User: The target is a cyanobacterial DNA-binding protein, or possibly one domain of it: MDTQFCTKKSLCKATGLSNSTFKKYRLQGAWIEGIHWQRVNSRCVLYNLSLILDWLANRSQPEHHQKAIDFYVRSLPSNQGRRKA
The starting design is a 63-residue minibinder: PPFLSRRYRRIIRRLRRIIRRLERAGKPSPQLESLKHVVDRAARSPSVSYRILRLLARFYEAQ

Structure prediction before any mutation:
């Protein structure tokens, strides 16, 4: 369980951003469900903190963030990808 | 390198120390490689804000 999912409260504390900012990024499609965030139930969304930090650092260079996305996707149990690199 | 503020240069140095520590811990990861790329880019140009660099330092310092 090396995934860094956290609550919105933890993400606010970590990033200094507001929940309304998170909602904006989810609704605009900047953050992808199943990648940057995951809905647990009607009232609970969890966020992939490390991937969101990478996105924030690479906002002007989306190809670099895409590599982080690709690695995360390969590591998902459902994909059964290799975890050697 | 381009002119960078004192605190910006300091956070870059802090991040490089964190990267070296994580590398010596023997667990390379694509996340660590992405961080190295970000830091190298930020050192050449202030393309990443100080606030974001500070968040990265806090996150990776905690492992």
């Amino acid at each position: 369980m090396d995934t860094q999912f956290c609550t919105k409260k933890s993400l606010c504390k970590a990033t200094g951003l507001s929940n309304s900012t998170f909602k904006k990024y989810r609704l605009q499609g900047a953050w992808i469900e199943g990648i940057h965030w995951q809905r647990v139930n009607s009232r609970c969304v969890l966020y992939n903190l490390s991937l969101i930090l990478d996105w924030l650092a690479n906002r002007s260079q989306p190809e670099h963030h895409q590599k982080a996305i690709d690695f995360y996707v390969r590591s998902l149990p459902s994909n059964q990808g290799r975890r050697k690199a | 390198p381009p002119f960078l503020s004192r605190r910006y240069r300091r956070i870059i140095r802090r991040l490089r120390r964190i990267i070296r520590r994580l590398e010596r811990a023997g667990k390379p990861s694509p996340q660590l490689e992405s961080l190295k790329h970000v830091v190298d880019r930020a050192a050449r140009s202030p393309s990443v804000s100080y606030r974001i660099l500070r968040l990265l330092a806090r996150f990776y310092e905690a492992q």
What is the site like?

Advisor: It is a mostly helical target surface, including Lys13 to Gly16 and much of Leu49 to Phe71, with both nonpolar and polar side chains. All structures and effects here are computed predictions, not measurements. Swaps are in the binder, and each variant is built on the best design so far, called the reference.

User: Can you tell me whether p.Ser34Tyr with p.Arg58Met damages the interface?

Advisor: Yes, binding likely suffers. These swaps enlarge a side chain in helix 2 and remove a charge from helix 3. Neither design has a reliable placement on the target, so contacts cannot explain the drop. The start remains the reference.

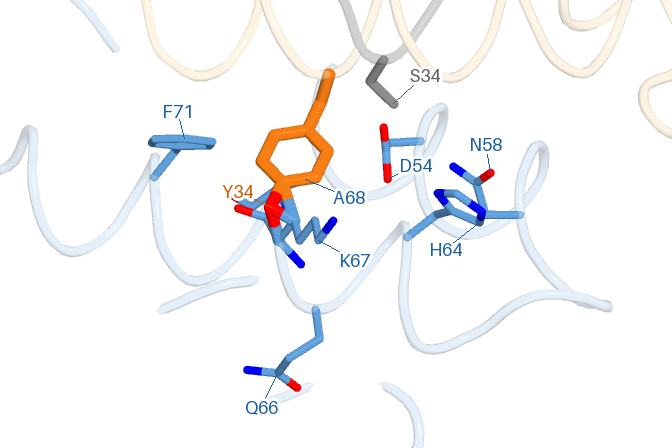
The p.Ser34Tyr swap near target Asp54, Asn58 and His64, with the old side chain gray, the new one orange and target residues blue. Only one of the repeated predictions is pictured each time, with dashes for its possible hydrogen bonds; the text goes by what most predictions agree on, which may be fewer bonds.

User: Would p.Gln31Met with p.Val38Ile strengthen the binder's grip?

Advisor: Yes, the predicted grip strengthens, and this variant becomes the reference. A credible pose emerges along helix 2: Met31 lies against target Ser50, Leu51, Asp54 and Ala68, while Ile38 meets target Ala57 and Asn58. Extra nonpolar surface plausibly helps, though neither swap can take sole credit.

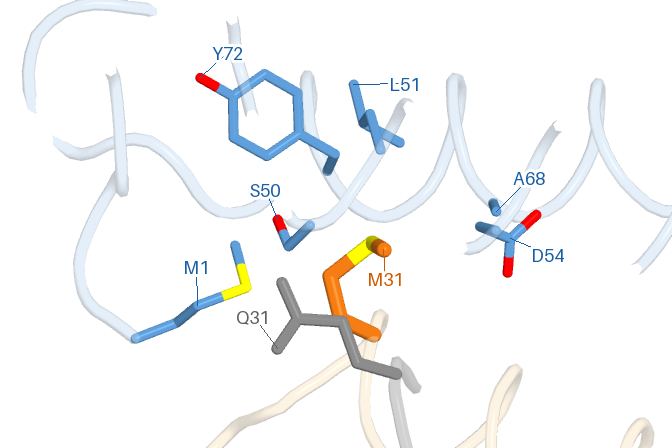
The p.Gln31Met swap near target Ser50, Leu51, Asp54 and Ala68.

User: Would p.Arg41Met, p.Ile52Ala and p.Gln63Phe hurt how the binder sticks?

Advisor: Yes, they are predicted to hurt badly, leaving no dependable pose. In the reference, Arg41 in helix 2 hydrogen-bonds to target Asn58, Gln61 and the Ala57 backbone, which methionine's side chain cannot reproduce. Alanine also shortens Ile52, which rests on target Leu56 and Ala57 from helix 3. Terminal Gln63 only grazes target Gln4.

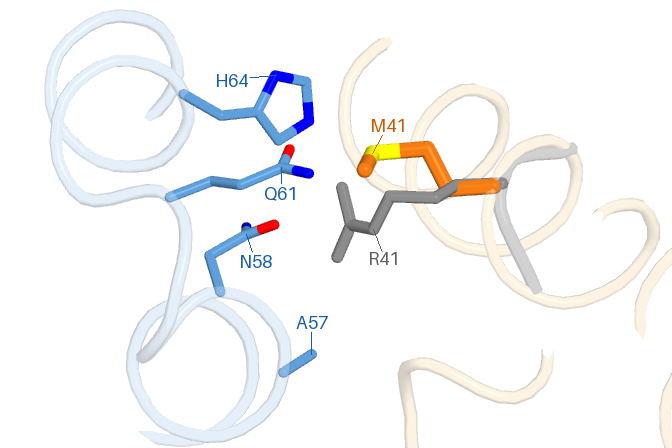
The p.Arg41Met swap, overlaid on the reference pose, near target Ala57, Asn58 and Gln61.

User: Does the variant with p.Met31Leu, p.Ile38Ala and p.Leu56Met retain, exceed or fall short of the reference's binding?

Advisor: It is predicted to fall short, and its placement becomes uncertain. The swaps alter both recently added helix 2 side chains, plus Leu56 in helix 3, which touches target Leu53. Branched leucine may fit less well than flexible methionine at 31, but the effects cannot be separated.

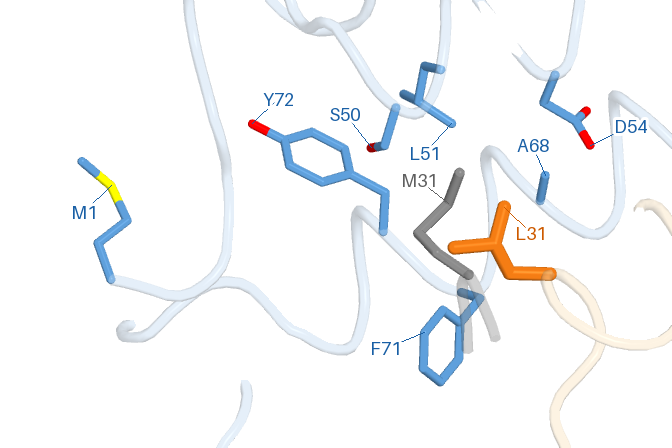
The p.Met31Leu swap near target Ser50, Leu51 and Ala68.

User: Does p.Ile52Lys with p.Gln63Glu damage the interface?

Advisor: Yes, binding likely suffers greatly, with no reliable pose remaining. Lysine brings a charge to where Ile52 meets nonpolar target Leu56 and Ala57. That seems a likelier cause than the change at peripheral position 63.

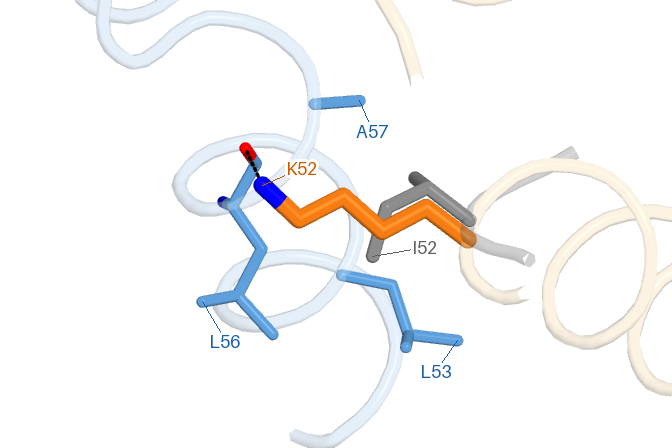
The p.Ile52Lys swap near target Leu53, Leu56 and Ala57.

User: Would p.Phe59Leu with p.Gln63Asp tighten the grip?

Advisor: No, the predicted grip weakens sharply, and the pose is no longer trustworthy. Phe59 in helix 3 spans target Gln4, Leu49, Ser50 and Leu53. Leucine may cover that patch less fully, though the new negative charge at 63 could also contribute.

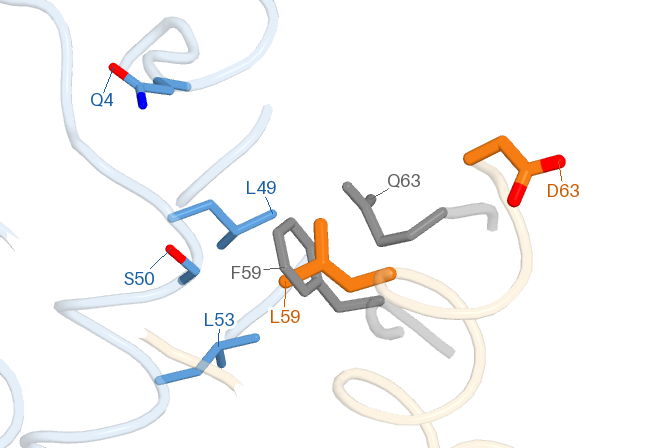
The p.Phe59Leu and p.Gln63Asp swaps near target Gln4, Leu49, Ser50 and Leu53.

User: Would p.Arg41Val, p.Arg51Tyr and p.Leu56Phe hurt binding?

Advisor: Yes, a large loss is expected, with no convincing placement. Valine cannot supply Arg41's hydrogen bonds. Meanwhile, rings replace Arg51 in helix 3, which brushes target Gly16, and Leu56 beside target Leu53, so the blame may be shared.

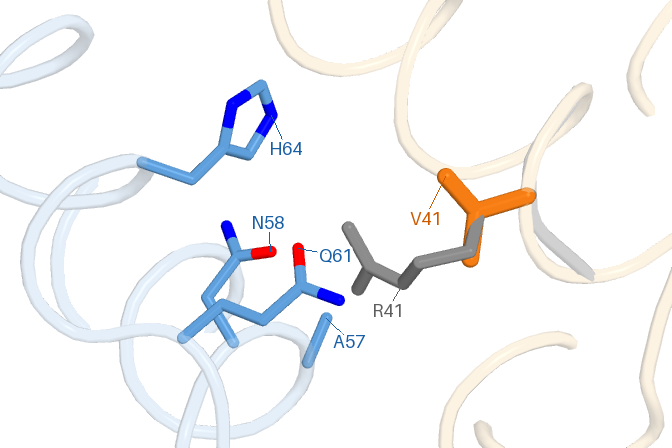
The p.Arg41Val swap, overlaid on the reference pose, near target Ala57, Asn58 and Gln61.

User: Does the variant with p.Ser34Glu, p.Leu55Asn and p.Tyr60Met match, beat or trail the reference?

Advisor: It is predicted to trail far behind, without a settled pose. Ser34 hydrogen-bonds to target Asp54, which would probably repel glutamate. Asparagine puts a polar group where Leu55 in helix 3 meets target Ala14, Thr15 and Leu53. Tyr60 only skims target Ser50.

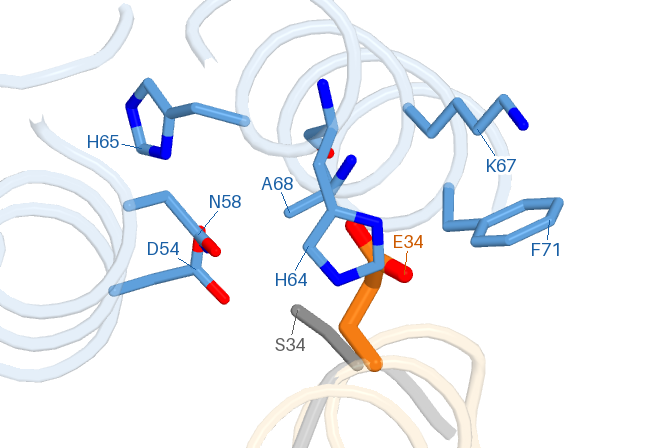
The p.Ser34Glu swap, overlaid on the reference pose, near target Asp54, Asn58 and His64.

User: Can you tell me whether p.Ser34Ala, p.Arg41Phe and p.Leu56Tyr harm the interface?

Advisor: Yes, binding likely suffers heavily, and the placement is again unclear. Both Ser34 and Arg41 lose their hydrogen-bonding groups, which may leave helix 2 poorly anchored. Tyrosine also adds bulk beside target Leu53.

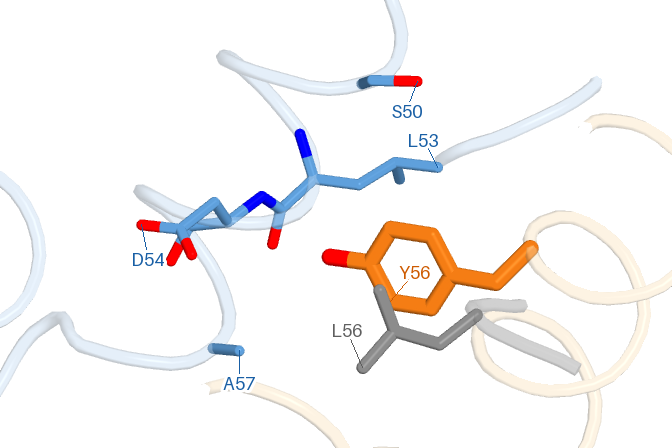
The p.Leu56Tyr swap near target Leu53 and Ala57.

User: Would p.Leu56Phe, p.Phe59Leu and p.Gln63Gly strengthen the grip?

Advisor: No, the modelled grip weakens, though a pose persists. Phe56 keeps target Leu53 and adds Ala57. Leu59 keeps target Gln4 and Ser50 but loses Leu49 and Leu53, and Gly63 makes no lasting contact. The extra packing at 56 apparently fails to offset the losses.

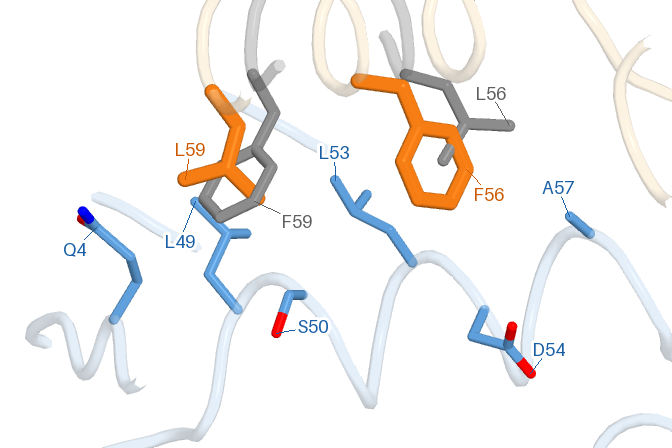
The p.Phe59Leu and p.Leu56Phe swaps near target Gln4, Leu49, Ser50, Leu53 and Ala57.

User: Would p.Ile11Leu, p.Ile38Ala and p.Leu55Ala hurt how the binder sticks?

Advisor: No, they should actually help a great deal, making this variant the reference. Position 11 in helix 1 stays off the interface. Ala38 keeps target Ala57 but gives up Asn58, while Ala55 keeps target Ala14 and Leu53 but gives up Thr15.

Elsewhere, Ser29 and Met31 reach target Phe71, and Ser34 gains a hydrogen bond to target Asn58. Ile52 leaves target Ala57, and Phe59 leaves target Leu49 and Leu53. Smaller side chains may let the helices seat better. Ala38 also appears in an earlier, poorer variant, so its value may depend on the accompanying swaps.

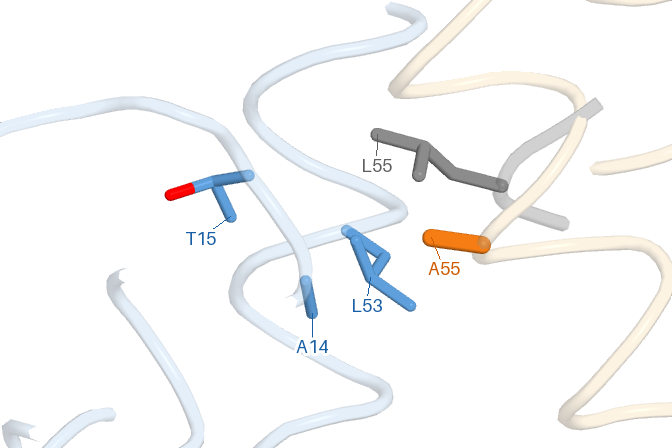
The p.Leu55Ala swap near target Ala14, Thr15 and Leu53.

User: Does p.Ser29Lys with p.Phe59Met retain, exceed or fall short of the reference's binding?

Advisor: It falls far short in the prediction. In the loop before helix 2, Lys29 loses serine's contact with target Phe71, which Pro28 picks up. Met59 keeps target Ser50 and trades Gln4 for Leu49 and Leu53. Although Ser34 gains a hydrogen bond to the target His64 backbone, Met31 slips off target Ser50 and Leu51, and Arg41 loses its bond to target Asn58. Disturbing those anchors may outweigh the gains.

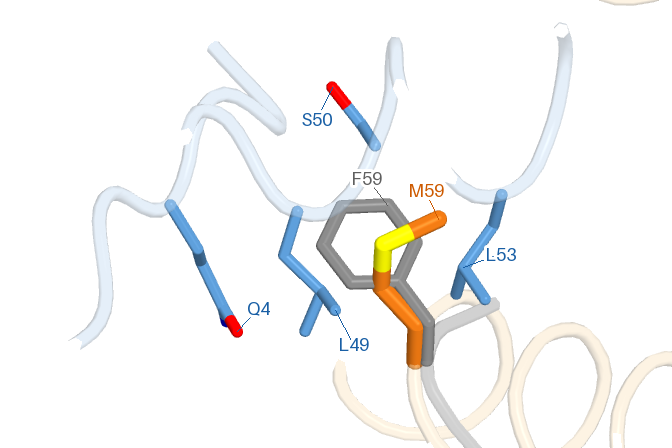
The p.Phe59Met swap near target Gln4, Leu49, Ser50 and Leu53.

User: Do p.Pro28Ala, p.Leu35Ile and p.Lys36Arg damage the interface?

Advisor: No, they likely benefit binding, and this variant becomes the reference. In helix 2, Ile35 sits against target Asp54, which leucine only grazes. Positions 28 and 36 make no stable target contact before or after. Ser34 gains a hydrogen bond to the target His64 backbone and Phe59 regains target Leu49, while Met31 leaves target Ser50. Ile35 is a plausible contributor, but indirect effects of the other swaps remain possible.

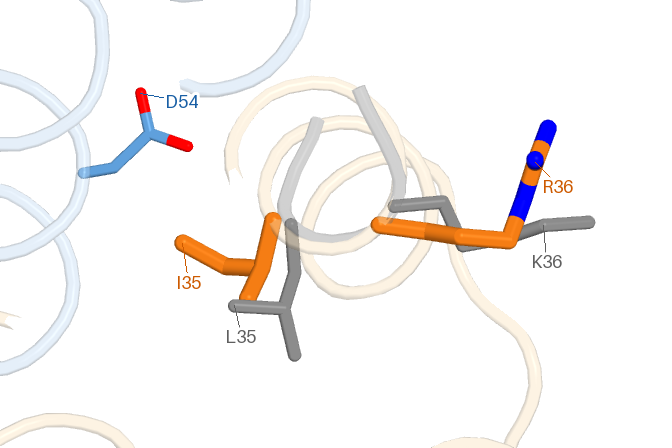
The p.Leu35Ile and p.Lys36Arg swaps, shown with target Asp54.

User: Would p.Val48Ile with p.Ala55Ile strengthen the grip?

Advisor: No, the grip is expected to weaken. Position 48, in the loop before helix 3, touches target Ala57 either way. Ile55 meets target Thr15 instead of Ala14 and Leu53. Arg41 and Arg51 gain hydrogen bonds, but Ser34 loses those to target Asn58 and His64, and Ser29 leaves target Phe71. The added bulk may nudge the binder out of its seat.

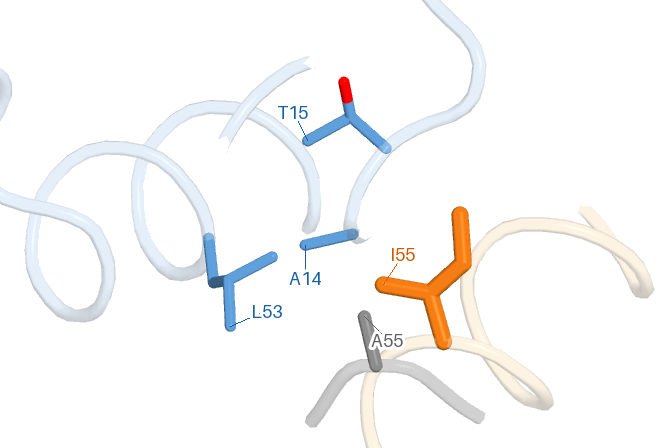
The p.Ala55Ile swap near target Ala14, Thr15 and Leu53.

User: Would p.Pro2Val with p.Ala55Leu hurt binding?

Advisor: Yes, they are predicted to hurt severely. Position 2, near the binder's N-terminus, stays clear of the target. Leu55 keeps target Ala14 but loses Leu53, Ile52 loses target Thr15, and Arg41 loses its bond to the target Ala57 backbone. This again suggests that position 55 has little room.

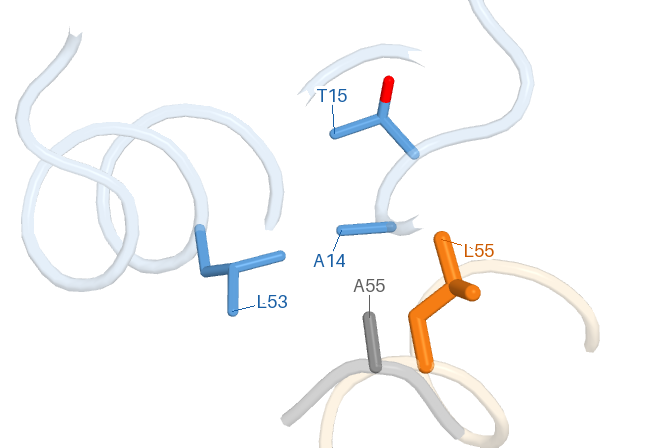
The p.Ala55Leu swap near target Ala14, Thr15 and Leu53.

User: Does the variant with p.Ile35Lys, p.Arg41Thr and p.Val48Tyr match, beat or trail the reference?

Advisor: Its predicted binding trails by a wide margin, with no reliable pose. Threonine is probably too short for Arg41's bonds to target Ala57 and Asn58, and tyrosine may crowd Val48's spot on target Ala57. Lysine could in principle pair with target Asp54, where Ile35 rests, but it does not rescue this combination.

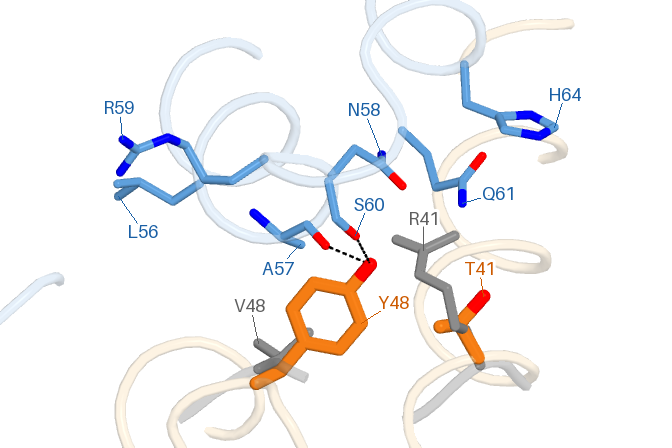
The p.Arg41Thr and p.Val48Tyr swaps near target Ala57, Asn58 and Gln61.

User: Can you tell me whether p.Met31Glu, p.Ile35Leu and p.Ala38Val damage the interface?

Advisor: Yes, binding likely suffers greatly, and the pose shifts. Glu31 hydrogen-bonds to target Ser50 but gives up methionine's contacts with target Leu51, Ala68 and Phe71, a patch probably ill suited to a charge. Leu35 loses target Asp54, Val38 still touches target Ala57, and Ser34 loses its bond to the target His64 backbone.

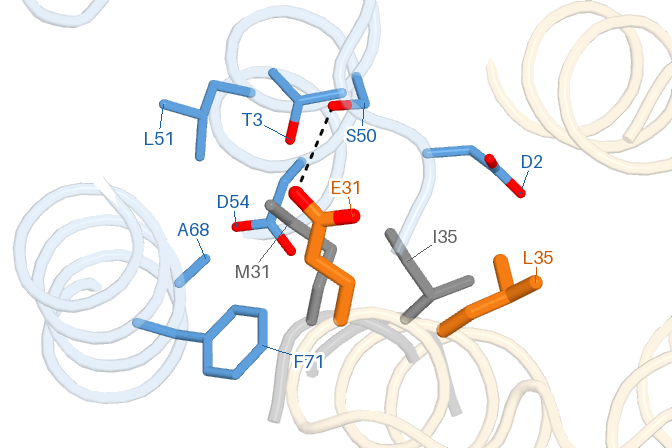
The p.Met31Glu and p.Ile35Leu swaps near target Ser50, Leu51, Asp54, Ala68 and Phe71.

User: Which design is best overall?

Advisor: The best carries p.Ile11Leu, p.Pro28Ala, p.Gln31Met, p.Leu35Ile, p.Lys36Arg, p.Val38Ala and p.Leu55Ala. It has a confidently modelled interface and far better predicted binding than the start.
Its sequence is: PPFLSRRYRRLIRRLRRIIRRLERAGKASPMLESIRHAVDRAARSPSVSYRILRALARFYEAQ

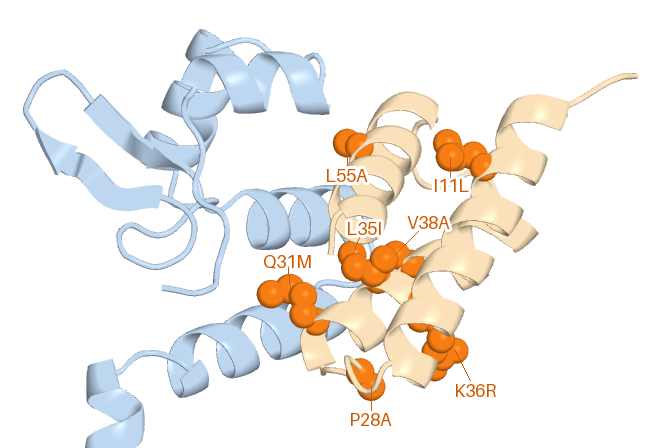
The final complex, with the target pale blue, the binder pale orange and side chains that differ from the start as orange spheres.

User: What does this target want from a binder?

Advisor: The predictions favor an interface built on helices 2 and 3, although grouped swaps make each individual preference an inference.

On helix 2, they favor flexible, nonpolar Met31 against target Leu51, Ala68 and Phe71, and Ile35 against target Asp54. Small, polar Ser34 hydrogen-bonds to target Asp54, Asn58 and the His64 backbone, while long Arg41 reaches target Asn58 and the Ala57 backbone.

On helix 3, they favor nonpolar Ile52 against target Thr15 and Leu56, Leu56 against target Leu53, and aromatic Phe59 over target Gln4, Leu49 and Ser50. Small side chains suit position 55, facing target Ala14 and Leu53, and, less certainly, position 38, facing target Ala57.

They disfavor charges at 31 or 52, bulk at 55, and replacing Ser34, Arg41 or Phe59.